Mutations in an antibody Fv directed at a NETI motif-containing protein

The target is a NETI motif-containing protein from Bacillaceae, or possibly one domain of it.

Target sequence: MNKKGFIHMTRKKQFEVQENESIDECLNRIMQEGYMPIRRIEKPIFKEIKQGNKVTYEPAGRHTVFEGIKNV

The site combines a helical face, carrying Asp24, Leu27, Asn28 and Met31, with neighbouring strands. These present a largely nonpolar stretch from Met36 to Ile38, together with Phe66 and the basic Lys12, Arg39 and Arg40. All structures and binding effects described here are model predictions, and none is an experimental finding.

Starting Fv: VH: QVQLQESGPGLVKPSETLSLTCSVSGASSKNYYWIWIRQPAGKGLEWIGRFFSFGGTDYNPSLRSRVTMSVDTSKNQFSLKLTSVTAADTAVYYCARSDFLGSPSSFIEYWGQGTLVTVSS VL: DIQMTQSPATLSASVGDRVSITCRASQSIDDELAWYQQKPGKAPKLLIYKASTLESGVPSRFSGSGSGSEFTLTISSLQPDDFAIYYCQQGDDSPLTFGQGTKVEIK

The two are predicted to dock like this:
Amino acid sequence: MNKKGFIHMTRKKQFEVQENESIDECLNRIMQEGYMPIRRIEKPIFKEIKQGNKVTYEPAGRHTVFEGIKNV
Amino acid sequence: QVQLQESGPGLVKPSETLSLTCSVSGASSKNYYWIWIRQPAGKGLEWIGRFFSFGGTDYNPSLRSRVTMSVDTSKNQFSLKLTSVTAADTAVYYCARSDFLGSPSSFIEYWGQGTLVTVSS
Amino acid sequence: DIQMTQSPATLSASVGDRVSITCRASQSIDDELAWYQQKPGKAPKLLIYKASTLESGVPSRFSGSGSGSEFTLTISSLQPDDFAIYYCQQGDDSPLTFGQGTKVEIK
Repeated sequence: MNKKGFIHMTRKKQFEVQENESIDECLNRIMQEGYMPIRRIEKPIFKEIKQGNKVTYEPAGRHTVFEGIKNV
Repeated sequence: QVQLQESGPGLVKPSETLSLTCSVSGASSKNYYWIWIRQPAGKGLEWIGRFFSFGGTDYNPSLRSRVTMSVDTSKNQFSLKLTSVTAADTAVYYCARSDFLGSPSSFIEYWGQGTLVTVSS
Repeated sequence: DIQMTQSPATLSASVGDRVSITCRASQSIDDELAWYQQKPGKAPKLLIYKASTLESGVPSRFSGSGSGSEFTLTISSLQPDDFAIYYCQQGDDSPLTFGQGTKVEIK
């Protein structure tokens, strides 16, 4: 494993923005846990809709995940 | 639109401390990263470091022992101190910001006009 | 530190030419690359981020390509406003580093 891969495994952590938490509250929590956010990922949330034998997916909101790196 | 303006002494004596302030206007929106970059005359760009608005710092290892960055949110100001300067620190200094819309390490959206700091006896 | 090497150092071209600038990283940086334009006496201006995404307000004649360790900035039809110095910058690992620049000048 190269040095970059080793750093990713030991120094990085993902933080999901919780349902009752604002973006700023999450960023503050990340800092309080000793991390600095380096990446923001916005993921759509889909819900499964069943109509007879057919399954479809519809948008049900958005989900923010931050990737943080450990402060030294 | 966000505007950034560097200010501070244009001339600093060797061994003293270079102090710069970046003033921000036209913005009330959140800013997540504050950045200093410098460029010696006729040369390329050197990243000095970044300050995360919630308190983290990340300094270029080549400068880390001499650099301090701070933010005064009440004045909307971002500061750089570089101690023990030599002629090699003569450069145009830019303050900058990133809105952190993707990876903040990928791009720098807003740049100040730059201010020349000369280190000379 | 990730070293960024640009080529060519200077590129002489005429209005209307298609020009390309190459940036090579000393290790893989995935797509964490930006391109900047700098004119004399001015700050750099972001053109492209994430290797290929055009910044808002940047003319469509600019495009970026590549991933991993080799990247290209292309100007499809050079305009008078495009004579400047261009820099690549990796954003994958600290310290953030720039290429040495490519000057695009009138032939």

Binder residues are marked HC (heavy chain) or LC (light chain), and unmarked residues belong to the target. Numbering is sequential along each chain and follows no antibody scheme. At the outset, HC Phe52 and HC Phe54 lie against the helix and HC Phe100 against the strands, while HC Lys30 pairs with Asp24 and LC Glu32 with Arg39. Each step is made on, and compared with, the best design so far, called the working design.

Step 1 introduces LC E32D, and predicted affinity is about the same. Aspartate is one methylene shorter than glutamate but still forms the CDR-L1 salt bridge with Arg39, so this pairing appears to tolerate either length. The mutation is not kept.

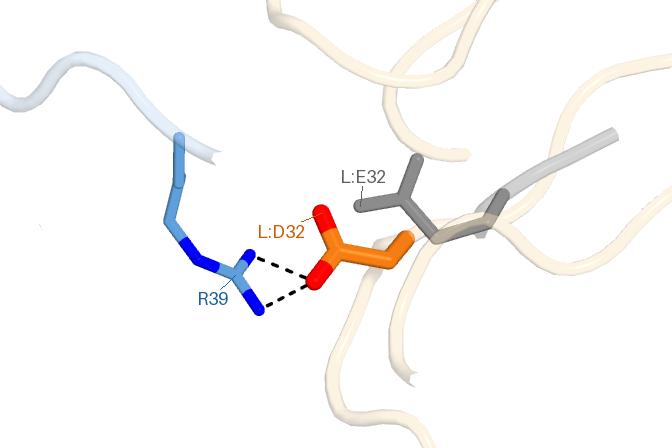
LC E32D beside Arg39, with the old side chain in gray, the new one in orange and target residues in blue. Here and below, any dashes link polar atoms that lie close in one sampled model; the text follows the consensus of the predictions, so the two can differ.

Step 2 combines HC F54L with HC F100G, and the design ranks much as before. HC Phe54 in CDR-H2 lay against Asp24, Leu27 and Asn28, whereas leucine meets Leu27 and Met31. Glycine gives up the contacts that HC Phe100 in CDR-H3 made with Pro37 through Arg40 and Phe66, and the pose shifts. The contacts do not explain why so much lost packing costs so little. The starting design stays.

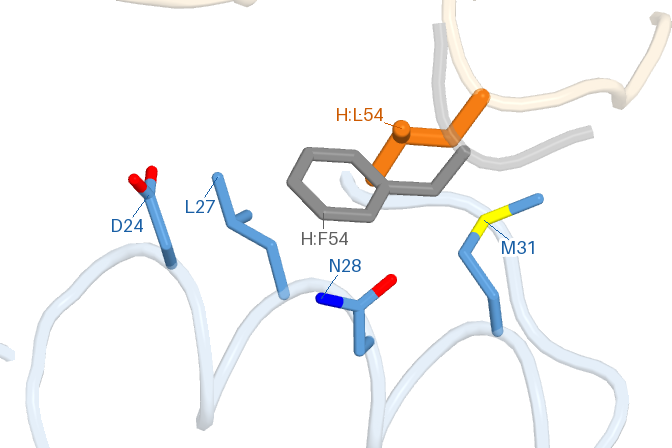
HC F54L with Asp24, Leu27, Asn28 and Met31.

In step 3, HC F54E and LC D92N leave predicted affinity essentially unchanged. The glutamate rests only on Met31, and HC Phe52 loses Leu27. In CDR-L3, LC Asn92 replaces a salt bridge to Lys4 with a backbone hydrogen bond to Lys12, which also pairs with LC Asp93. These gains and losses may cancel. Neither mutation is retained.

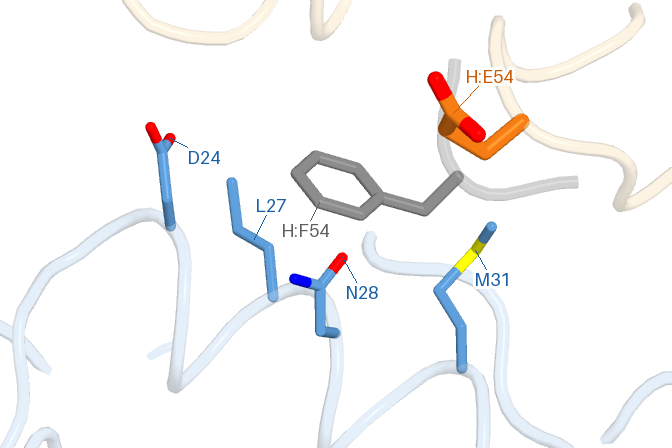
HC F54E with Asp24, Leu27, Asn28 and Met31.

With HC F52S and HC G55Y, step 4 ranks worse and is set aside. No reliable pose emerges. Serine removes a ring that covered Leu27, Met31, Met36 and Pro37, while tyrosine adds bulk where glycine only grazed Met31. Either change could be responsible.

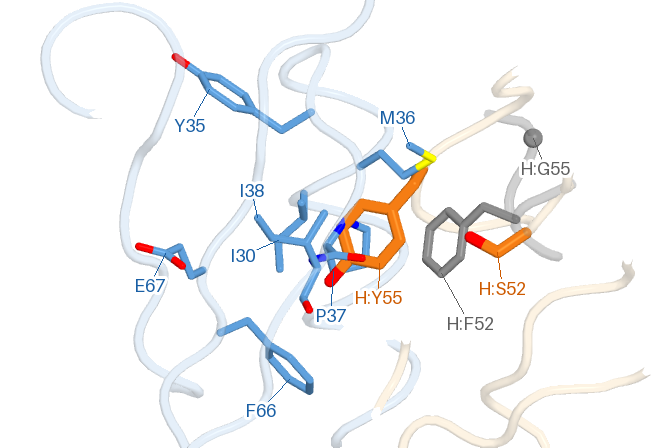
HC F52S and HC G55Y laid onto the earlier design's pose, near Met36, Pro37 and Ile38.

Step 5 makes HC F54R and HC I108F, and predicted affinity is higher. Where the phenyl ring simply packed against the helix, arginine forms a salt bridge with Asp24 and a hydrogen bond to Asn28 while still lying on Leu27. Its aliphatic stem and charged tip seem well matched to this mixed surface. Elsewhere, HC Arg50 gains Met36, and LC Asp92 trades Lys4 for a backbone hydrogen bond to Lys12. HC residue 108 has no stable target contact before or after, making the arginine the likelier contributor, although it is not tested alone. Both mutations enter the working design.

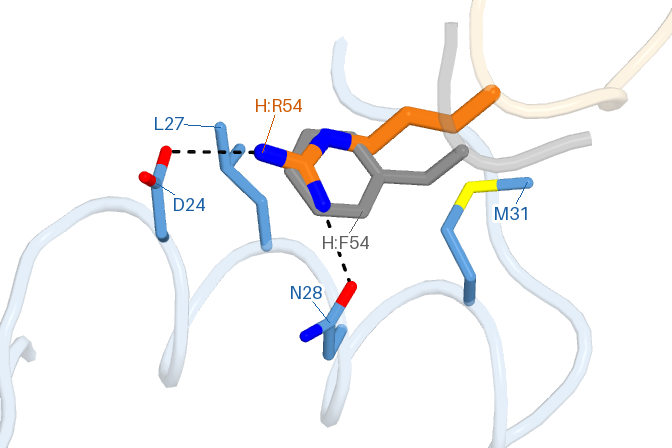
HC F54R with Asp24, Leu27, Asn28 and Met31.

Step 6 brings together HC G55R, HC D58H, HC G102F and LC S94V. The variant ranks far worse and cannot be placed with confidence. Histidine replaces an aspartate that paired with Arg11 and packed on Met36, two glycines acquire large side chains, and valine enlarges a residue that brushed Arg11 and Ile69. The effects cannot be separated, and all are discarded.

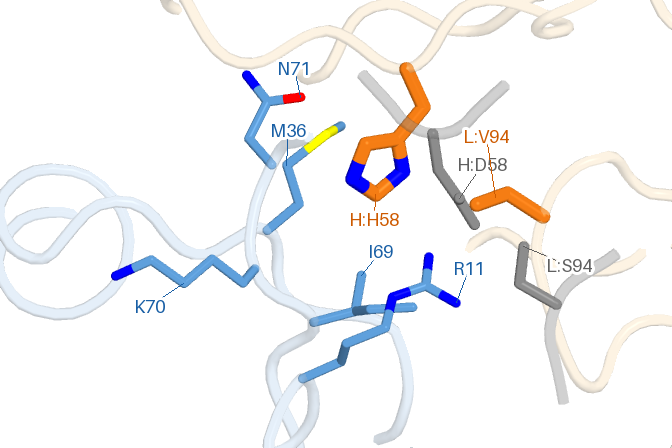
HC D58H and LC S94V near Arg11, Met36, Ile69 and Asn71.

For HC R54T with HC G56F in step 7, predicted affinity is much lower, and the pose is uncertain. Threonine is probably too short to reproduce the arginine's bonds to Asp24 and Asn28. Phenylalanine may also crowd Met31, Met36 and Asn71, which HC Gly56 touched lightly. The working design stands.

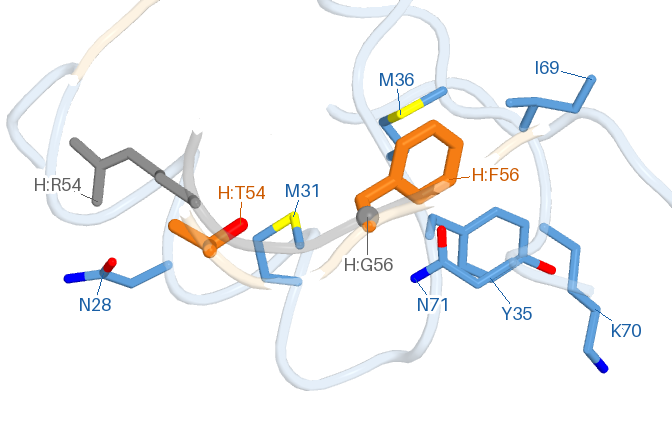
HC R54T and HC G56F laid onto the earlier design's pose, near Asn28, Met31, Met36 and Asn71.

Step 8 tests HC F100W, with no appreciable change in rank. In the working design, HC Phe100 packs only against Phe66. The larger indole also reaches Pro37 and Arg40, and HC Ser105 gains a hydrogen bond to the Ile38 backbone. The additional contacts bring no predicted benefit, and phenylalanine remains.

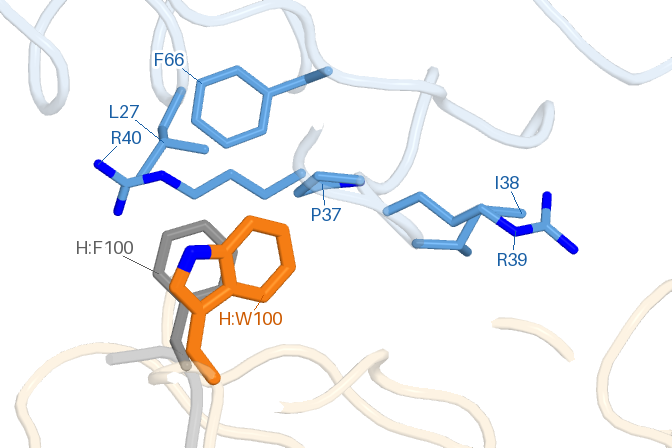
HC F100W among Leu27, Pro37, Ile38, Arg39, Arg40 and Phe66.

HC G55W, the sole mutation in step 9, ranks far worse and is dropped. The glycine sat just within reach of Met31, and with tryptophan there is no dependable pose. The loop may lack room for a large side chain, or may need a backbone conformation that glycine adopts readily. Either reading fits the tyrosine and arginine variants of steps 4 and 6.

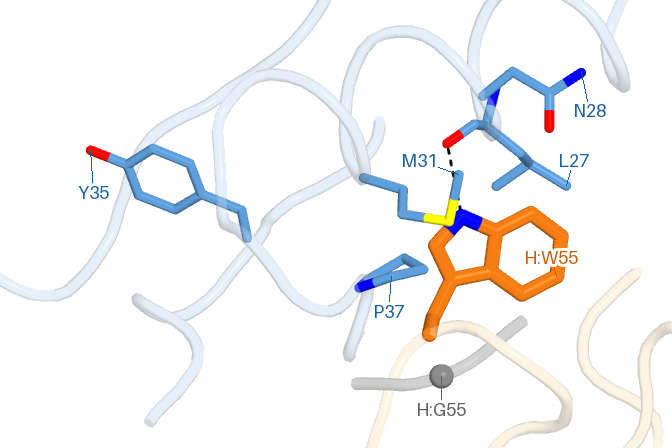
HC G55W near Leu27, Asn28, Met31, Tyr35 and Pro37.

Step 10 introduces HC F100L, which gives higher predicted affinity. Leucine keeps the contact with Phe66 and adds Leu27, Pro37 and Arg39, while HC Asn31 also comes to rest on Leu27. Since tryptophan brought no gain, shape seems to matter more than size: a branched side chain may fit between helix and strand better than a flat ring. The mutation is carried forward.

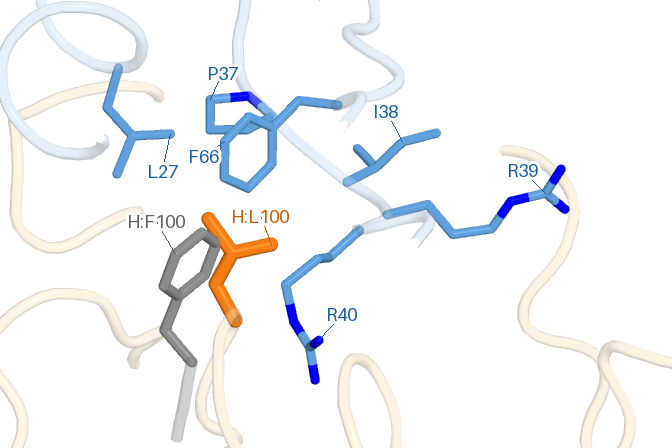
HC F100L among Leu27, Pro37, Ile38, Arg39, Arg40 and Phe66.

In step 11, HC R54K and HC T57S produce a design that ranks worse. Lysine preserves the salt bridge with Asp24 but loses the hydrogen bond to Asn28 and the packing on Leu27 and Met31. HC residue 57 skims Met36 and Asn71 as either threonine or serine. The comparison suggests that arginine contributes more than its charge, and the working design is unchanged.

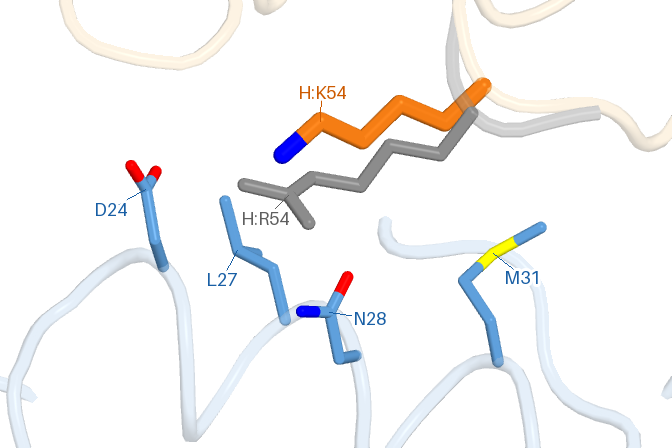
HC R54K with Asp24, Leu27, Asn28 and Met31.

Step 12 comprises HC R54F, HC G56S, HC L100F and HC G102Q, and predicted affinity is far lower. HC Phe54 packs against the helix without the polar bonds to Asp24 and Asn28, and HC Phe100 retains Pro37 and Phe66 but not Leu27 or Arg39. HC Ser56 gains a hydrogen bond to Asn71, while HC Gln102 finds no lasting partner. Restoring the original phenylalanines plausibly explains much of the decline. The variant is not adopted.

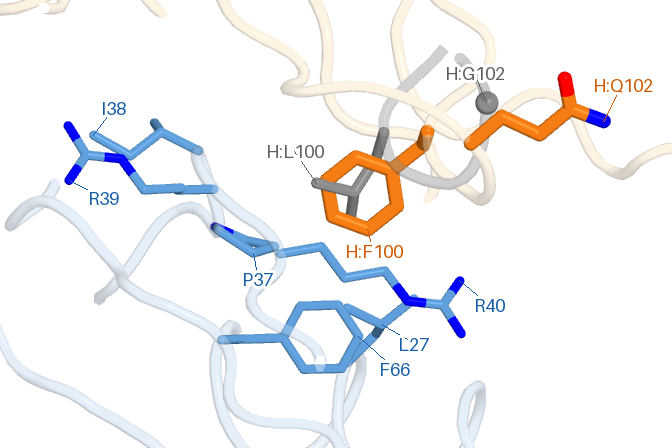
HC L100F and HC G102Q near Leu27, Pro37, Arg39, Arg40 and Phe66.

Step 13, with HC N31S, HC R54G, HC G56A and HC G102W, ranks much worse. There are new contacts: HC Ala56 packs on Met31 and Met36, and HC Trp102 lies on Arg40 and Glu42, with a main-chain hydrogen bond to Arg40. However, the arginine's bonds to the helix disappear, HC Ser31 loses Leu27, and HC Leu100 leaves Leu27, Pro37 and Phe66. These central losses appear to outweigh the gains, and nothing is kept.

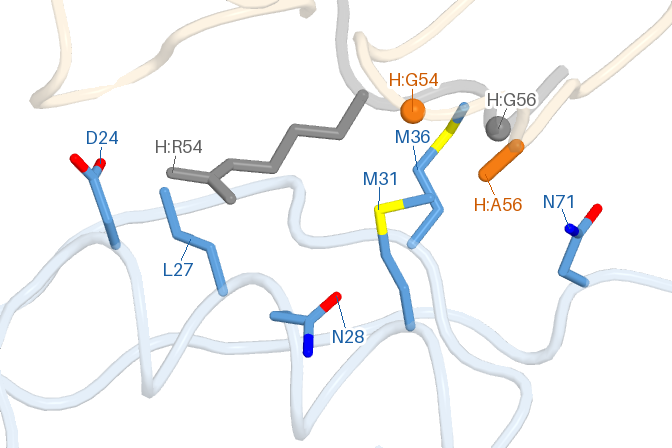
HC R54G and HC G56A near Asp24, Leu27, Asn28, Met31, Met36 and Asn71.

Step 14 pairs HC Y33F with LC E32L, and predicted affinity is higher. Removing the hydroxyl in CDR-H1 ends a hydrogen bond to the Pro37 backbone, and the ring now packs on Met36 and Ile38. LC Leu32 gives up the salt bridge with Arg39 but stays against that residue. HC Leu100 also gains Ile38, and LC Gly91 makes a backbone hydrogen bond to Arg39. Nonpolar packing may serve this strand better than the lost polar bonds, which must pay for displacing water. The individual contributions are unresolved, and both mutations join the working design.

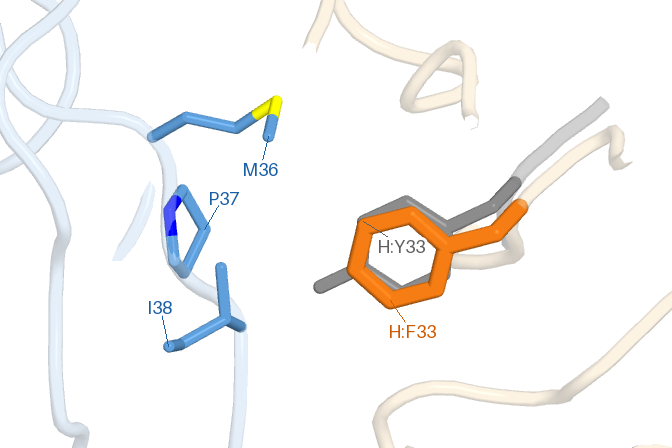
HC Y33F with Met36, Pro37 and Ile38.

Step 15 applies HC R54Y, HC G102W, HC S106W and LC L32E. The result ranks far worse, with no trustworthy pose. Tyrosine cannot form the salt bridge to Asp24, the tryptophans replace small residues that lightly touched Ile38 to Arg40, and glutamate returns beside Arg39. No single cause can be assigned, and the working design is retained.

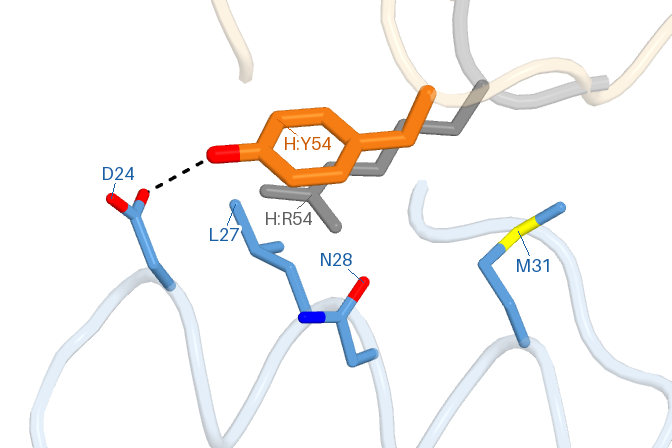
HC R54Y with Asp24, Leu27, Asn28 and Met31.

In step 16, HC F52L, HC G102S, HC P104K and HC S105A together rank better. Leucine keeps Met36 and Pro37 but releases Met31, which HC Arg54 takes up while adding a hydrogen bond to the Asp24 backbone. The smaller neighbour may let the arginine settle closer to the helix. In CDR-H3, HC Ser102 and HC Lys104 make no persistent contact and HC Ala105 only brushes Ile38, while HC Leu100 loses Phe66 and HC Leu101 loses Ile23 and Arg40. No mutation can be credited alone, and all are kept.

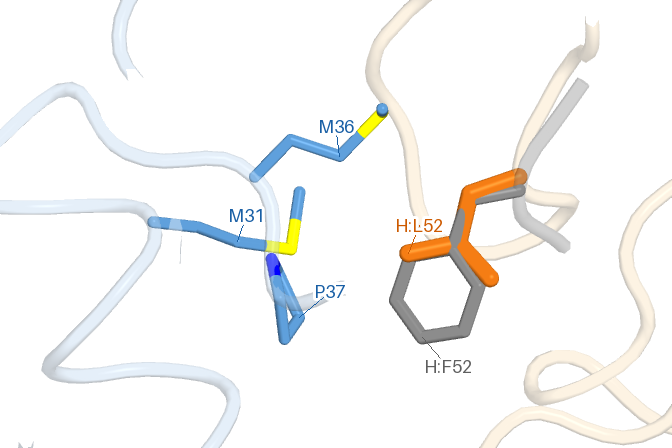
HC F52L with Met31, Met36 and Pro37.

The design from step 16 is the best overall. It ranks far better than the start, and its interface is predicted with confidence. It carries HC Y33F, F52L, F54R, F100L, G102S, P104K, S105A and I108F, together with LC E32L.

Final Fv: VH: QVQLQESGPGLVKPSETLSLTCSVSGASSKNYFWIWIRQPAGKGLEWIGRFLSRGGTDYNPSLRSRVTMSVDTSKNQFSLKLTSVTAADTAVYYCARSDLLSSKASFFEYWGQGTLVTVSS VL: DIQMTQSPATLSASVGDRVSITCRASQSIDDLLAWYQQKPGKAPKLLIYKASTLESGVPSRFSGSGSGSEFTLTISSLQPDDFAIYYCQQGDDSPLTFGQGTKVEIK

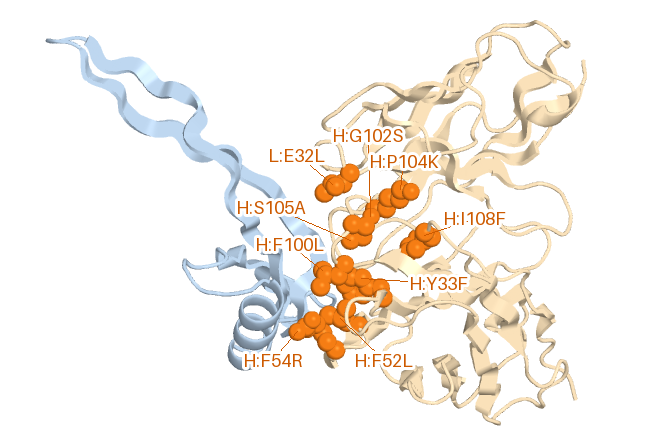
The whole final complex, with the target in pale blue, the binder in pale orange and side chains that differ from the start as orange spheres.

For this target, the predictions favor arginine at HC 54, where it bonds to Asp24 and Asn28 and packs on Leu27 and Met31, with HC Lys30 also engaging Asp24. Along Met36 to Ile38 they favor moderately sized hydrophobic side chains: phenylalanine at HC 33 and leucine at HC 52 and HC 100. The leucine at HC 100 is supported by a single mutation, whereas the others arrived in combinations. Arg39 accepts leucine at LC 32 alongside hydrogen bonds from CDR-L3, where LC Asp92 pairs with Arg39 and Lys12, and LC Asp93 with Lys12.

The predictions argue against replacing HC Arg54, even with lysine, although every such replacement was accompanied by other mutations. They also disfavor bulk at HC Gly55 and, less certainly, any side chain at HC Gly56 or large residues at HC 102. Added contacts alone do not ensure higher predicted affinity, particularly when the hold on the helix is lost.